# Nanobody designs against a Zn-ribbon OB-fold protein

The target is a Zn-ribbon domain-containing OB-fold protein from Alphaproteobacteria. Its site combines a largely hydrophobic strand surface with neighbouring loops and an aromatic stretch of helix.

Target sequence: MSKPVPVPTTDTAHYWQACDGEELLYQRCGDCGHVQFYPRRSCVSCHGANMTWLPSARRGVIHSFTIVHRPPTPSFDDDAPYVVALIDLDEGYRMMMNVVGDDRASSAIGRRVRVVFEERAPGRKVPQAMLEAAP

Starting nanobody: QVQLVETGGGLVQAGGSLRLSCAASGNYIIIFEEGWFRQAPGKQRELVAAIDLLGDTEYADSVKGRFTISRDNTKGSVYLQMNSLKPEDTAVYYCAALVFFIGGGFDEYWGRGTQVTVSS

Co-folded model of the target and the binder:
């Protein structure tokens, strides 16, 4: 059984197309400056319609995390243990991502991460986090 | 496969209250954010209230102080308590959830909607 492949909707298609090109997008409201991750037609803070898509610098910090020792499906058995983290992106929004890489067990609150992309199927990529080198 | 089921809609007199419930179900998921949208005839769908997995909430200005969103993690349900209802609140109310799949990726899921009608 292969790992799940994201299925874009009308609202998420632009986000996933950017991920396929290894670009992480987010939205900023032109009216109030609120930044948001989830693709919407309007600002969740001020409800204005002046939303702009922007590329992320793909860096952030771990806000919180947990370790999943038993994978949710057989397709993930070889990647256990999983680190699932809330990441505060430097642009001021929060996303959930897996922390990947051999050093993922060193995850800690406040550790810096960079966003990388994993090909899940031909032409389909998902964002993942990797720990930056310790200072 | 995520399912969202809304309950609690109906007819109520102005000044009254209703409590909407949204039950989310699915395997191998984490609900990152869940909330309520509404759509009145001839209008665009608008956000009413949202709550994220840390318990942080957001509200449309038109409902602040009257509506409260809350979550029961034990039941996997999200509630919208609607007080001091006005005829302007008449709409179909939709539950929506932003779902993270372990291993990466997210997607949005919508319920079928529940009608709320506020009579004067």
């Amino acid at each position: 059984m292969s790992k799940p492949v994201p299925v874009p909707t009308t609202d998420t298609a632009h986000y996933w197309q950017a991920c396929d090109g290894e670009e992480l997008l987010y939205q900023r409201c032109g009216d109030c400056g609120h930044v948001q991750f989830y693709p919407r037609r309007s600002c969740v803070s001020c409800h204005g319609a002046n939303m702009t898509w922007l590329p992320s610098a793909r860096r952030g910090v771990i806000h919180s995390f947990t370790i999943v020792h038993r994978p949710p499906t057989p397709s993930f058995d070889d990647d256990a243990p999983y680190v699932v983290a809330l990441i505060d992106l430097d642009e001021g929004y929060r996303m959930m991502m897996n922390v990947v890489g051999d050093d993922r067990a060193s995850s800690a609150i406040g550790r810096r991460v960079r966003v990388v992309f994993e090909e899940r199927a031909p032409g389909r990529k998902v964002p993942q986090a990797m720990l930056e080198a310790a200072p | 496969q995520v399912q969202l089921v809304e309950t609690g809609g109906g007819l109520v007199q102005a000044g009254g209250s209703l409590r909407l419930s949204c039950a989310a179900s699915g395997n191998y998921i984490i609900i990152f954010e869940e909330g309520w949208f509404r759509q009145a005839p001839g209008k665009q769908r608008e956000l009413v209230a949202a709550i994220d997995l840390l318990g942080d909430t957001e509200y449309a200005d038109s409902v602040k102080g009257r509506f409260t969103i809350s979550r029961d993690n034990t039941k996997g349900s999200v509630y919208l308590q609607m007080n001091s209802l006005k005829p302007e609140d008449t709409a179909v109310y939709y539950c929506a959830a932003l779902v993270f799949f372990i291993g990466g990726g997210f997607d949005e899921y919508w319920g079928r909607g529940t009608q709320v009608t506020v009579s004067s």

Both chains are numbered sequentially, without an antibody numbering scheme. All structures and changes in binding are computed, and none has been checked by experiment. Each design modifies the reference, the best binder up to that point, which is initially the starting nanobody.

Design 1. F106W enlarges a CDR3 ring that lies against target Tyr15, Trp16, Phe37 and Tyr38. The replacement is predicted to be neutral, and the reference stays. Tryptophan adds target Thr12 and Pro39 and a hydrogen bond to Tyr15, but phenylalanine may already supply what this aromatic patch needs.

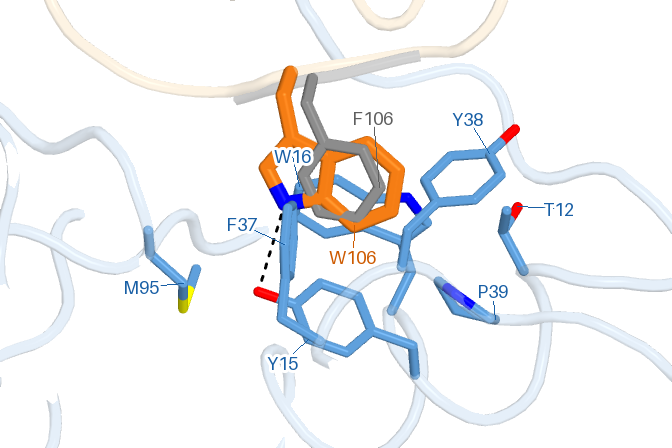
F106W with target Tyr15, Trp16, Phe37 and Tyr38, showing the old side chain in gray, the new in orange and target residues in blue. Dashes in these pictures mark polar contacts in a single prediction; only those that persist from model to model count as bonds in the text.

Design 2. L54R changes a CDR2 leucine touching target His63 and Leu86, and G104A a CDR3 glycine whose backbone hydrogen-bonds to target Asn98. Predicted affinity is far lower, and both are dropped. The complex cannot be modelled reliably, so a charge beside Leu86 and a crowded loop are only possible explanations.

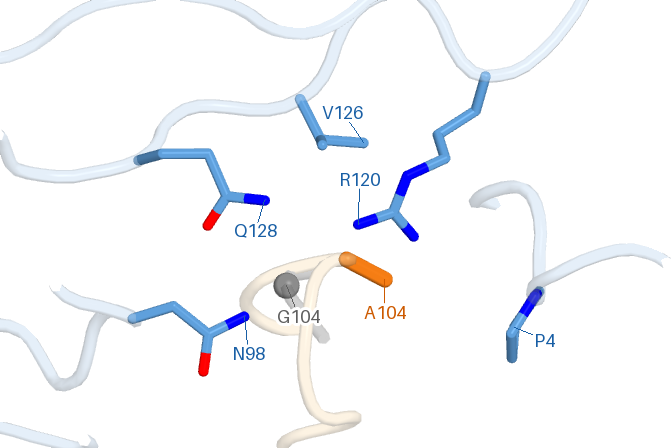
G104A with target Asn98, Arg120 and Val126.

Design 3. L53I reshapes a CDR2 side chain resting on target Leu86. This is predicted to strengthen binding, and the design becomes the reference. Isoleucine touches the same residue, so the contacts do not explain the gain; its earlier branching may fit better or steady the loop.

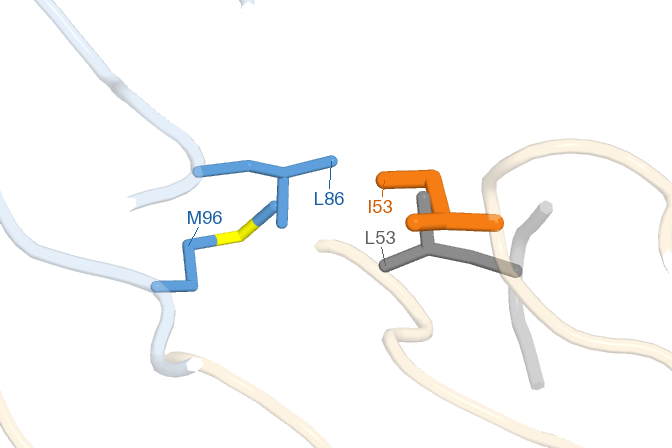
L53I with target Leu86 and Met96.

Design 4. Y28E, L54Q and D107Y come together. Binder Tyr28 grazes target Arg70, Leu54 contacts target His63, Leu86 and Arg94, and Asp107 brushes target Val7 and Tyr38. Computed binding goes down sharply, and the set is discarded. No dependable structure emerges. Losing a hydrophobic side chain at 54 may matter, as in design 2, but its effect is not isolated.

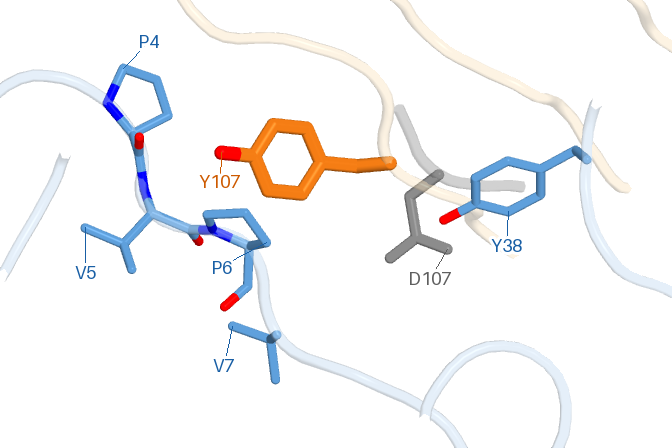
D107Y with target Pro4, Pro6, Val7 and Tyr38.

Design 5. F101Y adds a hydroxyl to a CDR3 ring touching target Pro4. Predicted affinity is about the same, so phenylalanine stays. Tyrosine keeps that contact, and its hydroxyl apparently finds no partner.

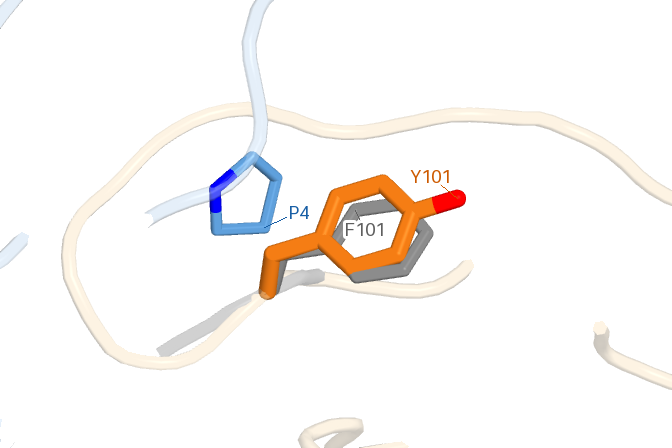
F101Y with target Pro4.

Design 6. G103Q, F106L and D107M all alter CDR3. The backbone of binder Gly103 hydrogen-bonds to target Asn98, Arg120 and Gln128, Phe106 meets target Trp16, Phe37 and Tyr38, and Asp107 skims target Val7 and Tyr38. The combination is predicted to be severely damaging and is set aside.
Glutamine reaches target Lys3 and Tyr82 but loses the Gln128 bond, leucine keeps only Phe37, and methionine finds no lasting partner. Binder Gly104 also loses its bond to target Asn98. Reduced aromatic packing and a disturbed backbone could both contribute.

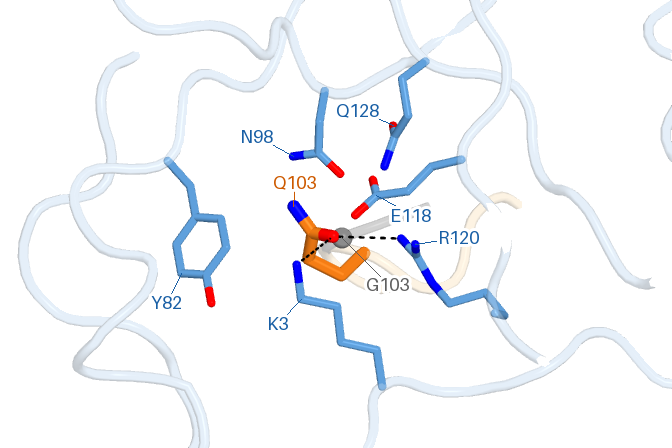
G103Q with target Lys3, Tyr82, Asn98, Arg120 and Gln128.

Design 7. F32Y changes a CDR1 ring contacting target Phe37, Leu86, Arg94 and Met96, while F101D replaces the ring beside target Pro4. Predicted affinity is higher, making this the reference. Binder Tyr32 retains target Leu86 and Met96, and Asp101 meets target Phe76 and forms a salt bridge with Arg120. That charge pair may outweigh the loss of the bonds from binder Gly103 and Gly104 to target Asn98, although neither replacement is tested alone.

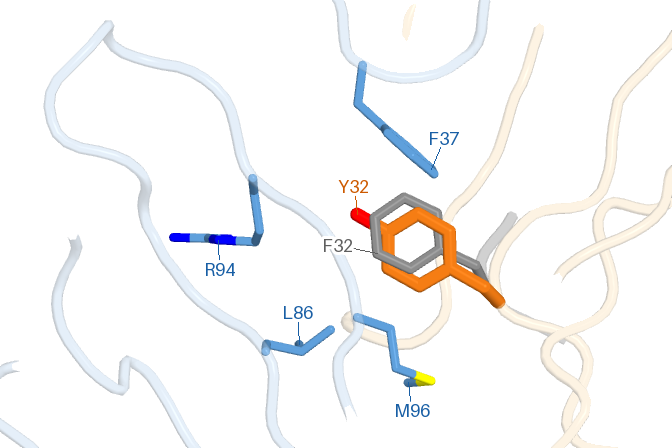
F32Y with target Phe37, Leu86, Arg94 and Met96.

Design 8. L98P replaces a leucine at the base of CDR3 that lies against target Tyr38. It is predicted to weaken binding greatly, and leucine stays. The binder cannot be placed with confidence. Proline lacks a backbone NH and restricts the chain, so it may distort the loop as well as remove packing.

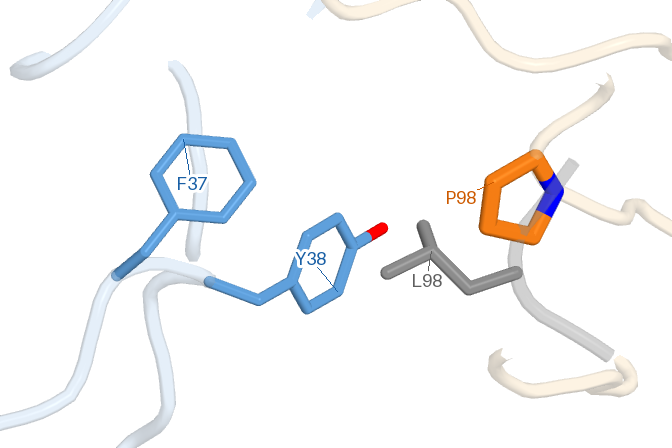
L98P with target Phe37 and Tyr38.

Design 9. F100M and I102P change two hydrophobic CDR3 residues. Binder Phe100 covers target Val84, Met96, Met97 and Asn98, while Ile102 sits among target Val68, Pro72, Phe76, Tyr82 and Val84. The pair is predicted to be strongly deleterious and is dropped. The binding arrangement is uncertain, but flexible methionine may substitute poorly for a ring, and proline may bend the loop.

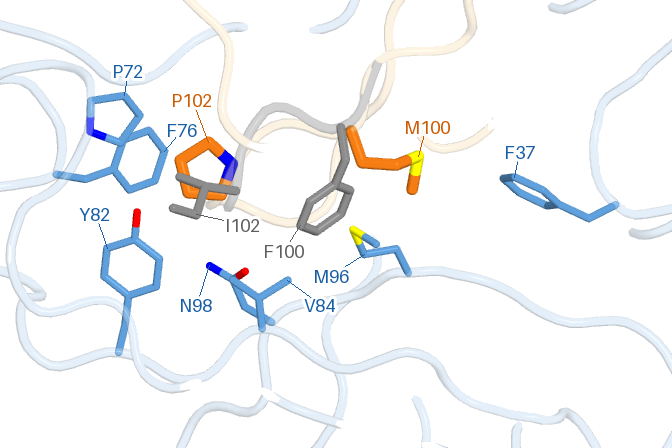
F100M and I102P with target Pro72, Phe76, Tyr82, Val84 and Met96.

Design 10. I29D, I102L and D107Y are combined. Binder Ile29 in CDR1 has no persistent contact, Ile102 occupies the hydrophobic patch just described, and Asp107 hydrogen-bonds to the backbone of target Val7. Computed binding goes up, and all three enter the reference.
Binder Asp29 hydrogen-bonds to the side chain and backbone of target Thr73. Leu102 touches target Val68, Pro71, Phe76 and Tyr82, while Tyr107 lies against target Pro4 and Pro6 and bonds to the Pro4 backbone. New attachments on two target loops plausibly help, though the credit cannot be divided. D107Y seems less likely now to explain design 4.

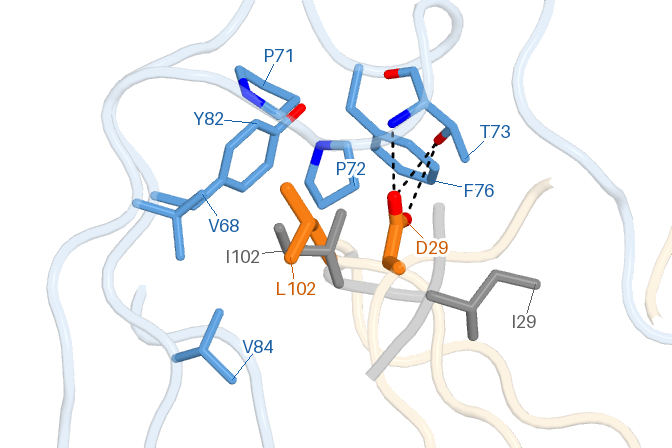
I29D and I102L with target Val68, Pro71, Thr73, Phe76 and Tyr82.

Design 11. G103S changes the glycine whose backbone bonds to target Arg120 and Gln128, and F106W enlarges the ring against target Tyr15, Trp16, Phe37 and Tyr38. Predicted affinity is much lower, so neither is kept. Serine gains target Pro4 and Phe76 but loses Gln128, and tryptophan holds only Phe37 and Tyr38. Binder Asp29 also leaves target Thr73, suggesting a shift across the interface.

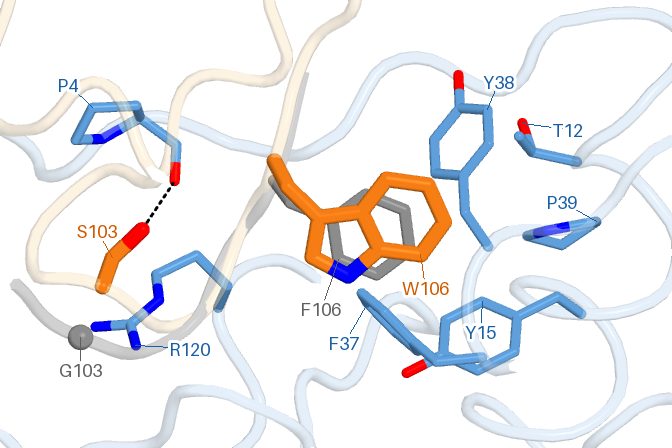
G103S and F106W with target Pro4, Phe37, Tyr38 and Arg120.

Design 12. G104F adds bulk where glycine only skirts target Asn98, Arg120 and Val126, and F106Y adds a hydroxyl to the ring in the aromatic patch. Computed binding goes down steeply, and the reference stands. No trustworthy complex results. Position 104 may need glycine's size or flexibility, but a buried hydroxyl at 106 could also be costly.

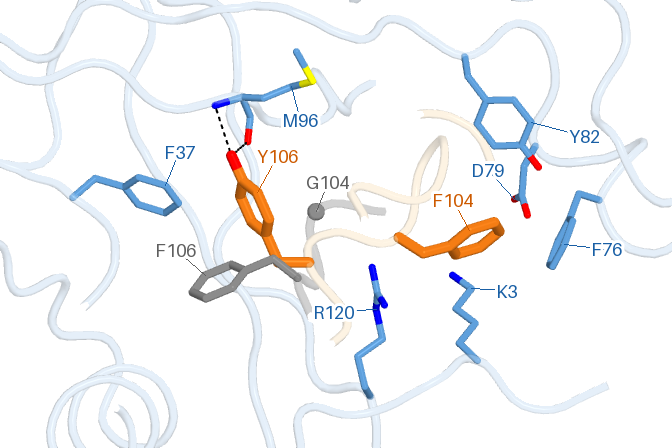
G104F and F106Y with target Phe37, Phe76, Tyr82 and Arg120.

Design 13. L98F changes the leucine against target Tyr38, L102H the leucine among target Val68, Pro71, Phe76 and Tyr82, and G104S the glycine near target Asn98. Together they are predicted to weaken binding greatly and are discarded. With the structure unresolved, crowding at 98, polarity at 102 and loop strain at 104 all remain possible.

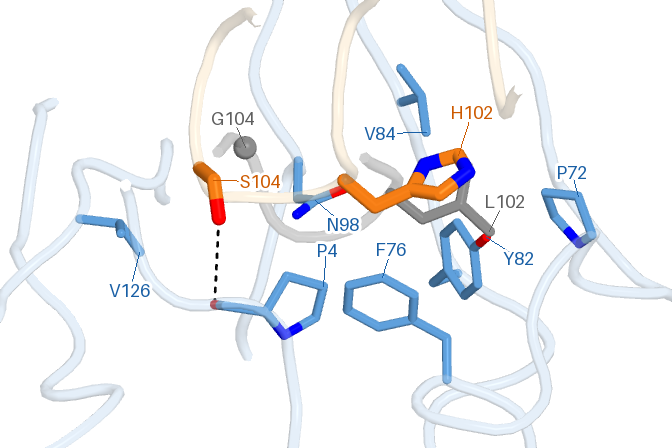
L102H and G104S with target Phe76, Tyr82, Asn98 and Val126.

Design 14. F106W is made alone in the current reference, where phenylalanine contacts target Tyr15, Trp16, Phe37 and Tyr38. It is predicted to be tolerated without clear gain, so phenylalanine stays. Tryptophan keeps those neighbours and adds target Thr12 and Pro39. This points to G103S, alone or in combination with tryptophan, as the source of the loss in design 11.

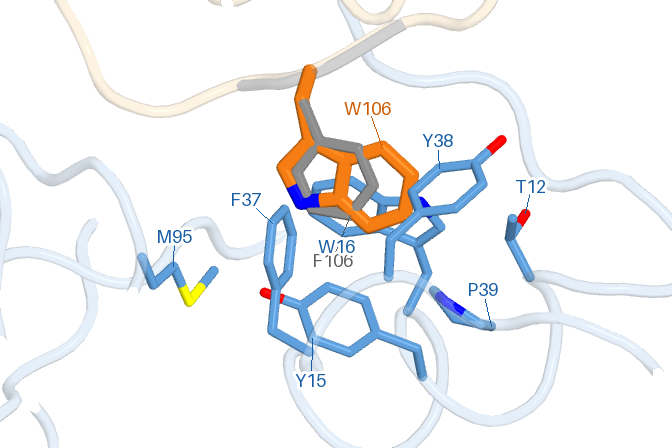
F106W with target Thr12, Tyr15, Trp16, Phe37, Tyr38 and Pro39.

Design 15. I53L restores leucine beside target Leu86, and G104P replaces the glycine lightly touching target Asn98, Arg120 and Val126. Predicted affinity is far lower, and both are dropped. No reliable placement is found. Since the starting nanobody accommodates Leu53, rigid proline is the likelier main cause.

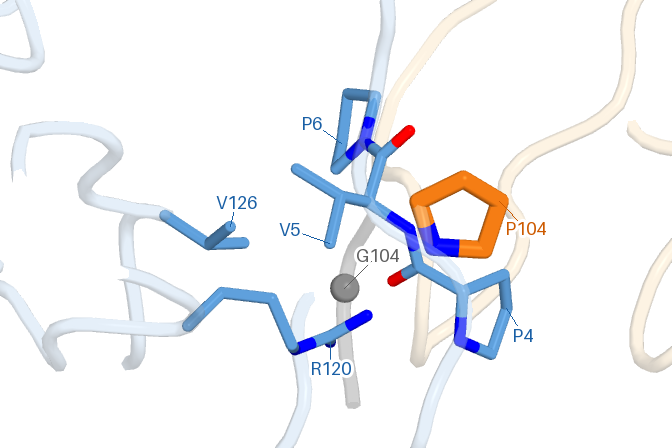
G104P laid onto the reference's pose, with target Pro4, Arg120 and Val126.

Design 10 is the best overall, with a confidently modelled interface and far higher predicted affinity than the start. It carries I29D, F32Y, L53I, F101D, I102L and D107Y.

Final nanobody: QVQLVETGGGLVQAGGSLRLSCAASGNYDIIYEEGWFRQAPGKQRELVAAIDILGDTEYADSVKGRFTISRDNTKGSVYLQMNSLKPEDTAVYYCAALVFDLGGGFYEYWGRGTQVTVSS

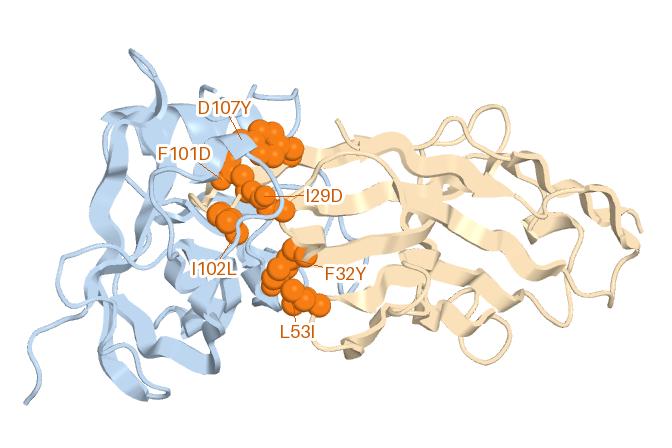
The final complex, with the target pale blue, the binder pale orange and side chains that differ from the start as orange spheres.

The predictions favor a hydrophobic centre. Binder Ile30, Tyr32, Ile53, Leu54 and Phe100 cover the strand surface around target Leu86 and Met96, with isoleucine preferred to leucine at 53. Aliphatic Leu102 fits beside target Phe76 and Tyr82, and Leu98 meets target Tyr38. An aromatic ring at 106 suits target Tyr15, Trp16, Phe37 and Tyr38, with tryptophan offering no advantage over phenylalanine.

Around this centre, the favored design has polar partners: binder Asp29 for target Thr73, Asp101 for target Arg120, Tyr107 for the target Pro4 backbone, and the original Glu108 for target Tyr38 and Arg40. The first three arrive alongside other replacements, so their individual worth is uncertain.

The predictions also favor keeping binder Gly103, whose backbone bonds to target Arg120 and Gln128, and its neighbour Gly104. They argue against proline at 98 and, on the weaker evidence of combined replacements, against polar side chains at 54, proline or histidine at 102, and losing the ring at 100 or 106.